Interviewer: The target is a small CPxCG-related zinc finger protein from Roseobacteraceae.

Its sequence is: MNDIGVVQCDRHGQVQAAYLCQHLLAGLTDRSPRGVNWVTDENDAVNAWCDGCESYLLANGNEWNDRTEAHAQIKLVCRNCFDDFESFDTLKEAN

The starting nanobody, numbered sequentially along its chain, is: EVQLVESGGGVVQPGGSLRLSCAASGSISSDYFMAWYRQAPGKQRELVALIFSDGEAHSADSVKGRFTISRVNAKDTVYLQMNSLRPEDTALYYCYMNNIYDITAYVYWGQGTLVTVSS

Folding the sequences together gives this model.
């Protein structure tokens, strides 16, 4: 998906990123079920998006374009910071 | 580079309120989010609340209805309003920022501000 999947974290140093739609990141915080659709890319990085983003993609030609990207607002997060979250581990298992 | 300065921690009785603040300064992009985490002794650090740069905010189930995260657009400062405090809210509270430049995210942690809830 992206060419570079790294995060500069002042606690973890340079680590692999996880890529989440903004709605999934919000759902980790407020523990609301949003659905999880995810893949790992060639670099073994997680790319995940909620059921809402999945529906939006399908309605817009099932491709990432200006409209679908504006809806998802993908966030790059430190993979190790997310591994410290119990919520992230729970969402991984739900897939 | 970003600096995060936390304040507002202290000692309060159960049922009381505190307001934490975190001021971010330095090279802040237009694509960021900020959060509050907390860590009690012997426990893992947990996410408490998150706010995106457009102001959309979320709180963890354990504090929902009691804690509110907010921000002031002009200052890149976030607040955590903590109401109806309980002894189990006692923890070191950390400010967190994810600041995205181009295709790289930069993650910063504050030093922490202690909140103690005891009678």
């Amino acid at each position: 998906m992206n060419d570079i999947g790294v995060v500069q974290c002042d606690r973890h140093g340079q680590v692999q990123a996880a890529y989440l739609c903004q709605h999934l990141l919000a759902g980790l915080t407020d523990r609301s079920p949003r659905g999880v659709n995810w893949v790992t890319d060639e670099n073994d990085a997680v790319n995940a998006w909620c059921d809402g983003c999945e529906s939006y993609l399908l309605a817009n030609g099932n491709e990432w374009n200006d409209r679908t990207e504006a809806h998802a607002q993908i966030k790059l997060v430190c993979r190790n910071c997310f591994d410290d979250f119990e919520s992230f581990d729970t969402l991984k298992e739900a897939n | 580079e970003v600096q995060l300065v936390e304040s507002g921690g202290g000692v309060v009785q159960p049922g009381g309120s505190l307001r934490l603040s975190c001021a971010a300064s330095g090279s802040i992009s237009s694509d960021y989010f900020m959060a509050w985490y907390r860590q009690a002794p012997g426990k893992q650090r947990e996410l408490v609340a998150l706010i995106f740069s457009d102001g959309e905010a979320h709180s963890a189930d354990s504090v929902k209805g009691r804690f509110t995260i907010s921000r002031v657009n002009a200052k890149d400062t976030v607040y955590l309003q903590m109401n109806s405090l309980r002894p189990e809210d006692t923890a070191l509270y950390y400010c967190y920022m994810n600041n995205i430049y181009d295709i790289t995210a930069y993650v910063y942690w504050g030093q922490g501000t202690l909140v103690t809830v005891s009678s």

Designer: All structures and changes in binding here come from computation, not measurement.

Interviewer: What does N98D/I103N/T104R, all in the binder's CDR3, do?

Designer: It scores below the starting design, which remains the baseline. The mutations add charges and replace a hydrophobic side chain with an amide, but neither design has a reliable position on the target, so contacts cannot explain the drop.

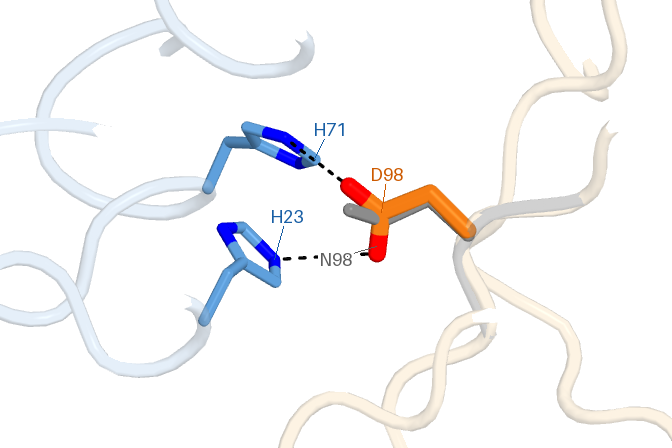
N98D near target H23 and H71, with the old binder laid onto the new pose, the old side chain gray, the new one orange and target residues blue. In every panel, a dashed line is a polar contact in that particular model; the description keeps to bonds found in a majority of the models.

Interviewer: And S59L in CDR2 with Y96W/T104R in CDR3?

Designer: That variant is also predicted to bind more weakly than the start. All three side chains grow, and the binding arrangement is still uncertain. No single mutation can be blamed.

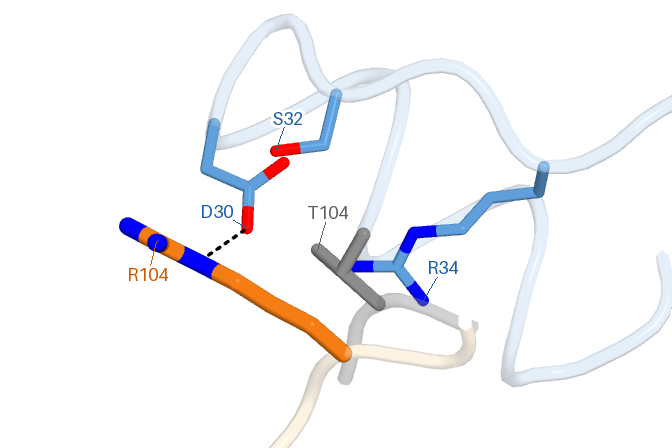
T104R near target D30, S32 and R34, with the old binder laid onto the new pose.

Interviewer: What about Y96W alone?

Designer: It scores above the start and becomes the baseline. With tyrosine there was no dependable pose; now there is one, with binder W96 resting against target C81 and F82. Tryptophan's broader ring system probably covers this hydrophobic patch better. The comparison also suggests that S59L, T104R or both masked the benefit in the previous variant.

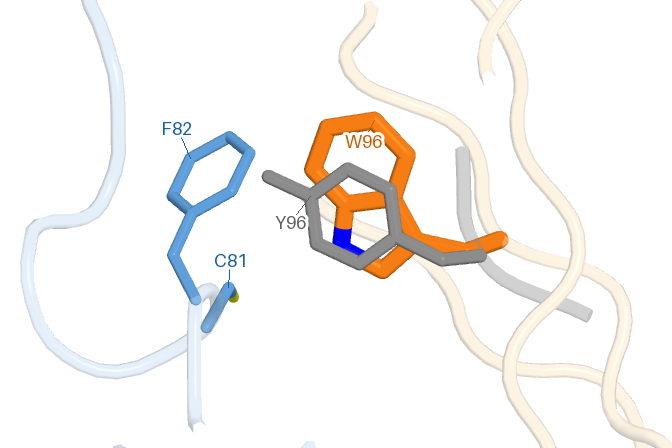
Y96W beside target C81 and F82.

Interviewer: With W96 in place, how does D31N/F52S/N98Q fare, with one mutation in each CDR?

Designer: It scores far below the baseline. Before the change, binder D31 forms a salt bridge with target K75, binder F52 lies against target Q22, L25 and K75, and binder N98 hydrogen-bonds to the backbone of target L76. The variant removes a charge, removes a ring and lengthens an amide side chain, and it can no longer be placed reliably. Any of these could contribute.

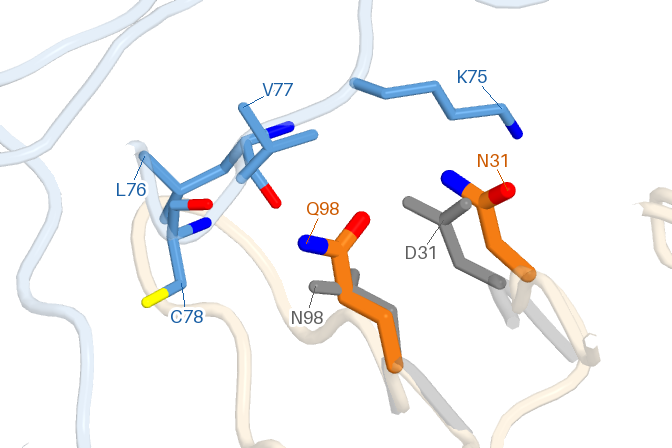
N98Q and D31N near target K75, L76, V77 and C78, with the variant laid onto the earlier pose.

Interviewer: What does T104R do by itself?

Designer: Predicted binding is weaker. Binder T104 sits against target V6, whereas arginine leaves the pose uncertain. Threonine's compact shape and methyl group plausibly suit a valine neighbor better than a long, charged chain does. This fits both earlier variants containing T104R.

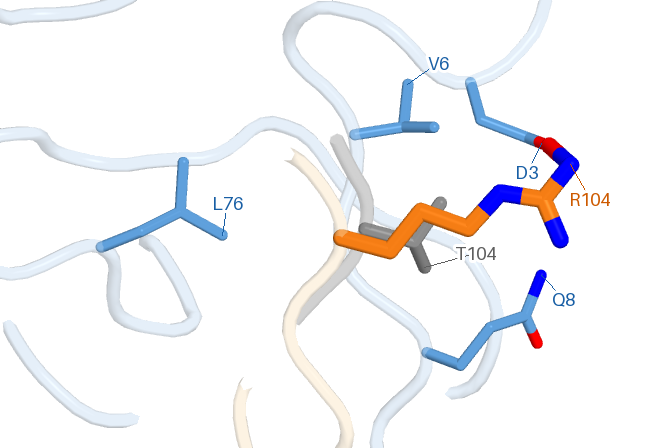
T104R with target D3, V6, Q8 and L76.

Interviewer: And N98D on its own?

Designer: That falls far below the baseline. Asparagine's hydrogen bond to the target L76 backbone gives way to a complex with no settled arrangement. Aspartate is nearly the same size, but it is charged and its side chain cannot donate a hydrogen bond, so the site may need a neutral donor.

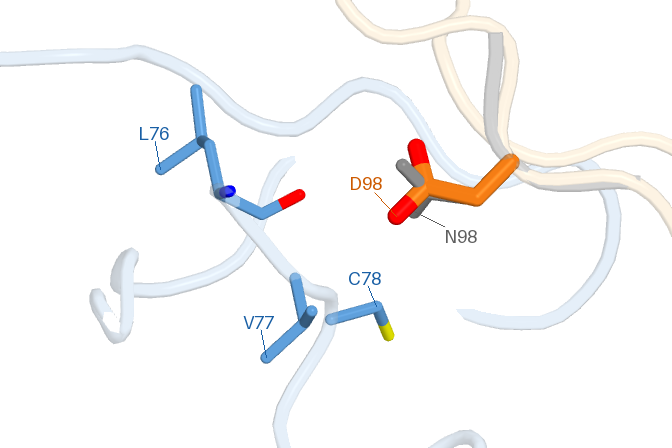
N98D near target L76, V77 and C78, with the variant laid onto the earlier pose.

Interviewer: How about just F52S, in CDR2?

Designer: The variant is predicted to bind far more weakly. The phenylalanine ring contacts target Q22, L25 and K75, and with serine no trustworthy pose emerges. A small polar group probably cannot replace the nonpolar surface that meets the leucine and the carbon chain of the lysine.

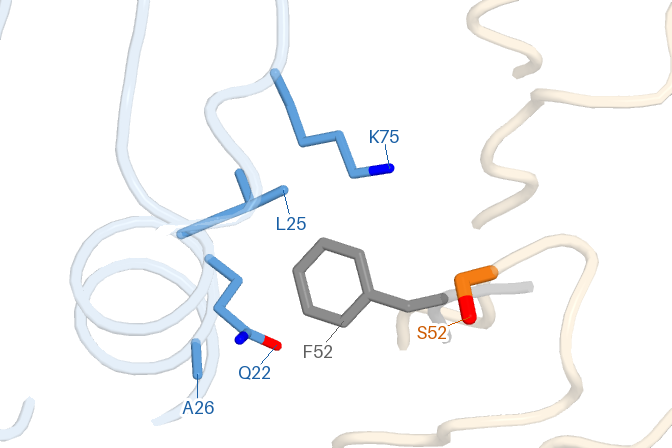
F52S with target Q22, L25, A26 and K75.

Interviewer: What happens with F33L, in CDR1?

Designer: It scores far below the baseline. Binder F33 nestles against target L25, K75 and V77, while the leucine variant has no clear placement. Leucine is still hydrophobic, which suggests that this spot depends on the ring's size or flat shape too.

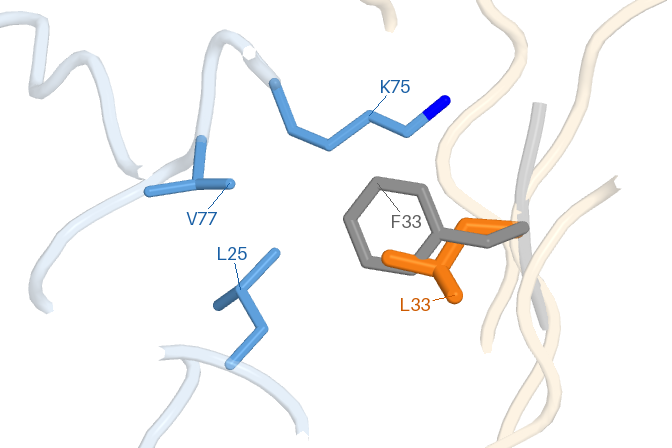
F33L near target L25, K75 and V77, with the variant laid onto the earlier pose.

Interviewer: And Y106A, in CDR3?

Designer: Binding is predicted to be much weaker. Binder Y106 lies along target Q8, and cutting it back to a methyl group leaves the pose unresolved. Aromatic rings can pack well against glutamine, and alanine probably offers too little surface.

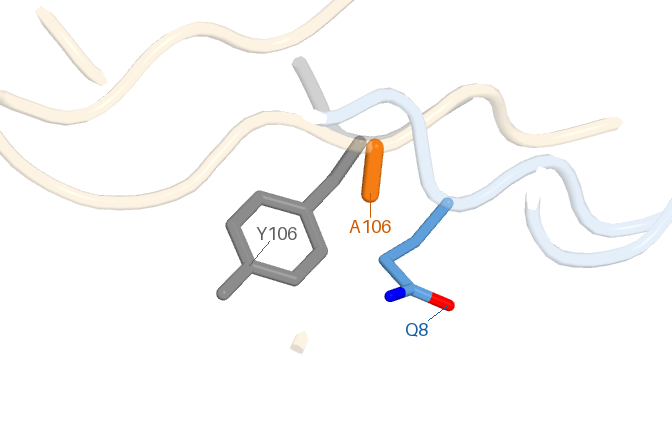
Y106A near target Q8, with the variant laid onto the earlier pose.

Interviewer: What comes of F33L/S59G/W96N?

Designer: It lands far below the baseline. Binder F33 loses its ring again, and a small polar residue replaces the tryptophan that covers target C81 and F82. Binder S59 only grazes target T29 and D30 to begin with. The variant has no reliable pose, but F33L alone already does that, so the cost of the other two mutations is unknown.

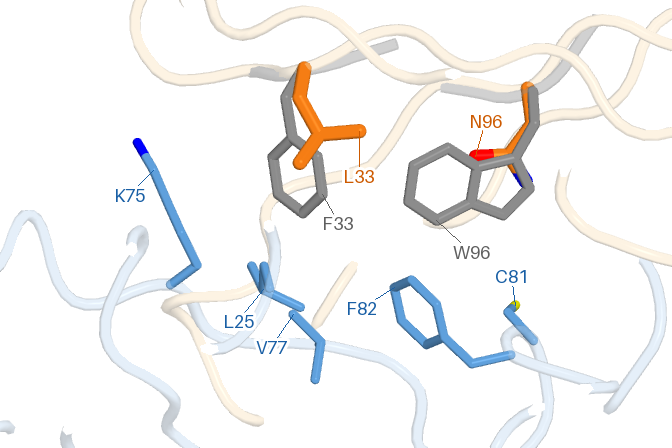
F33L and W96N near target L25, K75, V77, C81 and F82, with the variant laid onto the earlier pose.

Interviewer: How does Y106R compare with the baseline?

Designer: It is predicted to bind far more weakly. Tyrosine's contact with target Q8 is again replaced by an uncertain pose. Arginine is large, so bulk does not seem sufficient. Taken with the alanine result, this points to a preference for the rigid, uncharged ring.

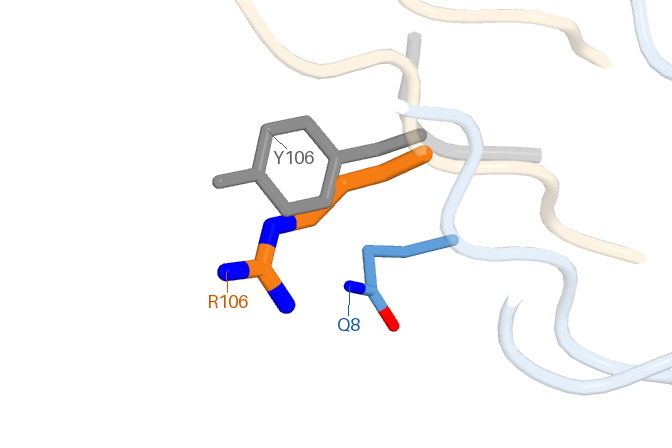
Y106R near target Q8, with the variant laid onto the earlier pose.

Interviewer: What about I103N alone, in CDR3?

Designer: It scores far above the baseline and is carried forward with Y96W. Binder I103 makes a backbone-to-backbone hydrogen bond with target V6. Asparagine keeps that and adds hydrogen bonds to the backbone of target D3 and to target Y19, although binder L50 loses its contact with target L25. The amide apparently reaches polar partners that isoleucine's side chain cannot use. The first variant also contained I103N, but without W96 and alongside two mutations that each score poorly alone.

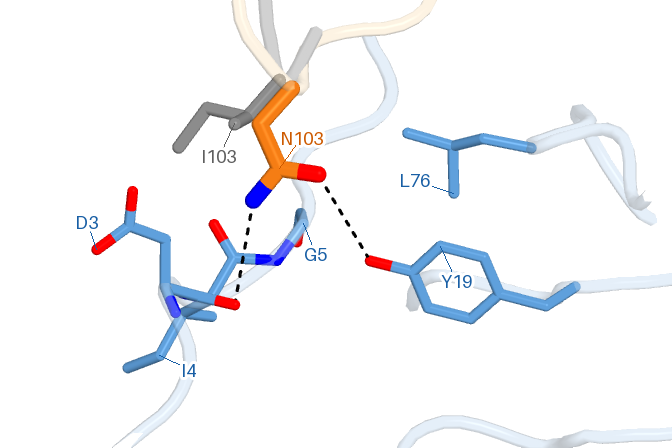
I103N with target D3, I4, G5, Y19 and L76.

Interviewer: From there, what does F52L/S59Q/I100F do, across CDR2 and CDR3?

Designer: It is predicted to bind more tightly, and all three mutations join the baseline. Binder L52 only brushes target Q22 and L25, where phenylalanine packed against both and K75. Binder Q59, like serine, hardly reaches target T29 and D30. Binder F100 rests on target L76, whereas isoleucine also met K75.

Elsewhere, binder S53 gains a hydrogen bond to target K75, and binder W109 gains packing against target D10. Binder F33 loses contact with target V77, and binder E56 loses its hydrogen bond to target Q22. These trades do not clearly explain the gain, and no one mutation can take the credit. They do suggest that, in this combination, position 52 can manage without a ring.

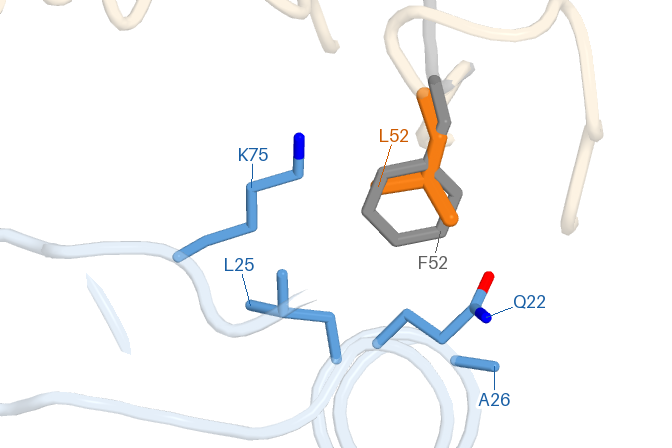
F52L with target Q22, L25, A26 and K75.

Interviewer: What is the effect of F100W?

Designer: The variant scores far below the new baseline. Tryptophan still contacts target L76, as phenylalanine does, but binder W109 no longer packs against target D10. The larger ring may shift the loop, though the contacts hardly account for so large a drop.

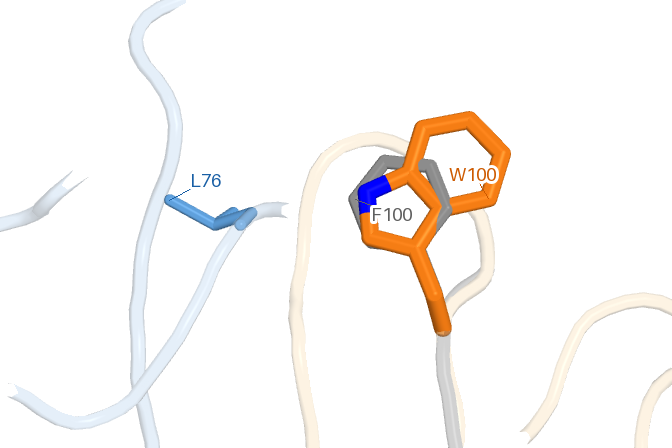
F100W beside target L76.

Interviewer: And N98T?

Designer: Predicted binding is far weaker. The baseline asparagine bonds to the target L76 backbone, while threonine yields no dependable pose. Threonine can donate a hydrogen bond, but it is shorter and branched. Together with N98D, and less directly the variant containing N98Q, this suggests that both asparagine's reach and its amide matter.

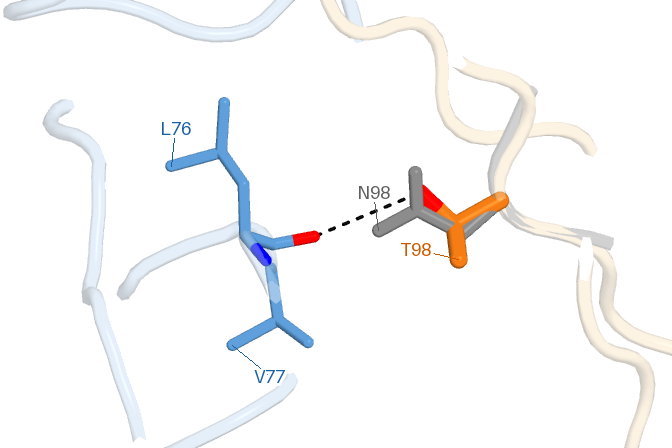
N98T with target L76 and V77.

Interviewer: How does N103P do?

Designer: It scores far below the baseline. In the current pose, binder N103 touches and hydrogen-bonds to target D3, and its backbone pairs with target V6. With proline, the placement becomes uncertain. Proline lacks both the side-chain amide and a backbone NH, and it restricts the loop's shape, so it could disrupt either interaction.

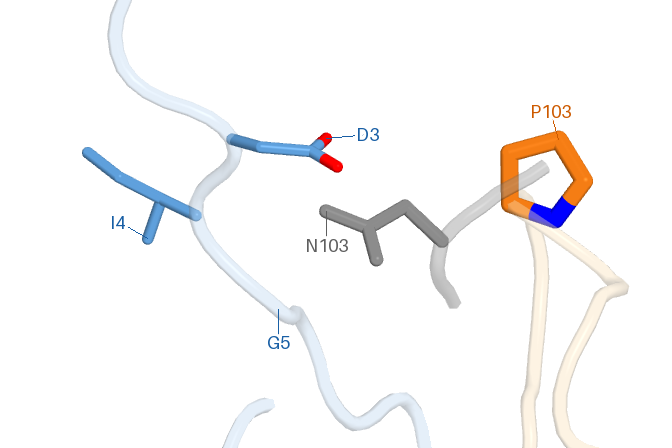
N103P near target D3, I4 and G5, with the variant laid onto the earlier pose.

Interviewer: What about F100G?

Designer: It is predicted to bind more weakly. Phenylalanine lies against target L76, but glycine keeps no consistent contact with the target. Binder V107 picks up target V7, while binder T104 loses target V6. Lost hydrophobic packing and a looser loop are plausible causes, though the penalty is smaller than with tryptophan.

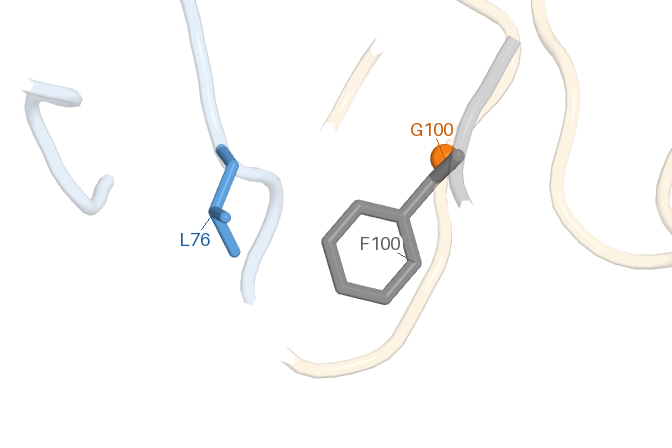
F100G beside target L76.

Interviewer: How does F33S/D54Y/Y108F fare, spread across the three CDRs?

Designer: It scores far below the baseline. Binder F33 rests against target L25 and K75, while binder D54 only grazes target Q22 and binder Y108 hardly reaches target D10. The variant swaps a ring for a small polar group at 33, replaces a charge with a bulky ring at 54 and removes a hydroxyl at 108, and it has no reliable placement. The F33L result makes the loss of that ring a plausible cause, but the three effects cannot be separated.

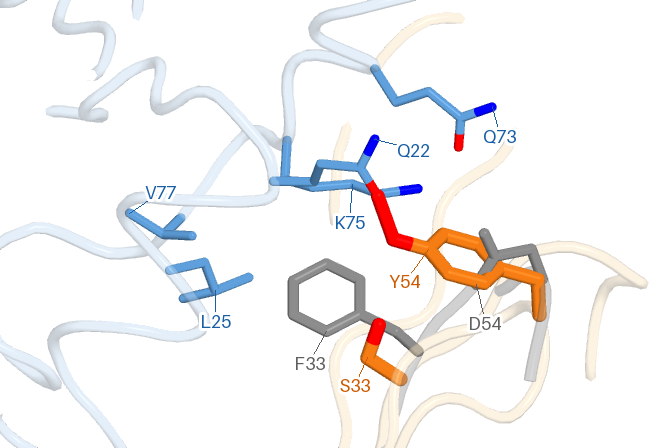
D54Y and F33S with target Q22, L25, Q73, K75 and V77.

Interviewer: Which design comes out best overall?

Designer: The one carrying F52L/S59Q/Y96W/I100F/I103N. It scores far above the start, and its interface is predicted with confidence.

Its sequence is: EVQLVESGGGVVQPGGSLRLSCAASGSISSDYFMAWYRQAPGKQRELVALILSDGEAHQADSVKGRFTISRVNAKDTVYLQMNSLRPEDTALYYCWMNNFYDNTAYVYWGQGTLVTVSS

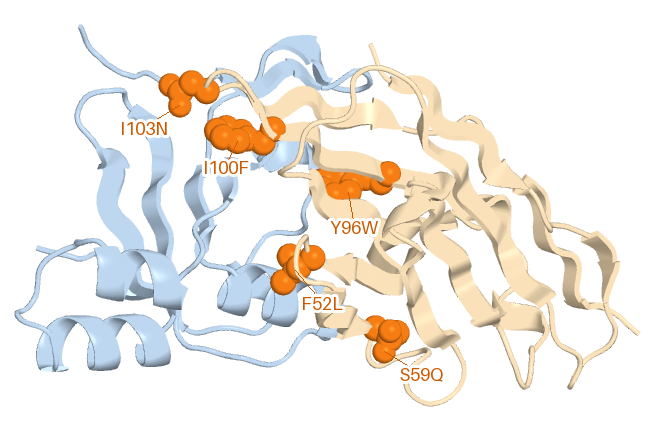
The whole final complex, with the target pale blue, the binder pale orange and side chains that differ from the start as orange spheres.

Interviewer: So what does this target want from a binder?

Designer: The predictions favor a CDR3 that pairs with the target's backbone, with binder N103, A105 and V107 running along target V6, Q8 and D10. The clearest gains come from tryptophan at binder position 96, over target C81 and F82, and asparagine at 103, beside target D3. The predictions also favor keeping binder N98 for the target L76 backbone, binder F33 against target L25 and K75, binder Y106 against target Q8, and compact binder T104 by target V6. At binder position 100, phenylalanine suits target L76 better than tryptophan or glycine does.

Around that core, binder D31 and S53 engage target K75, and the binder's framework residues Y37, R45, L47, Y94 and W109 extend the modelled interface, though none of these is tested alone.

The predictions argue against arginine at binder positions 104 or 106, alanine at 106, serine at 52, leucine at 33, proline at 103, and even close substitutes for asparagine at 98. They favor nonpolar side chains of the right size on the target's hydrophobic patches, and neutral amides where its backbone and polar groups are within reach.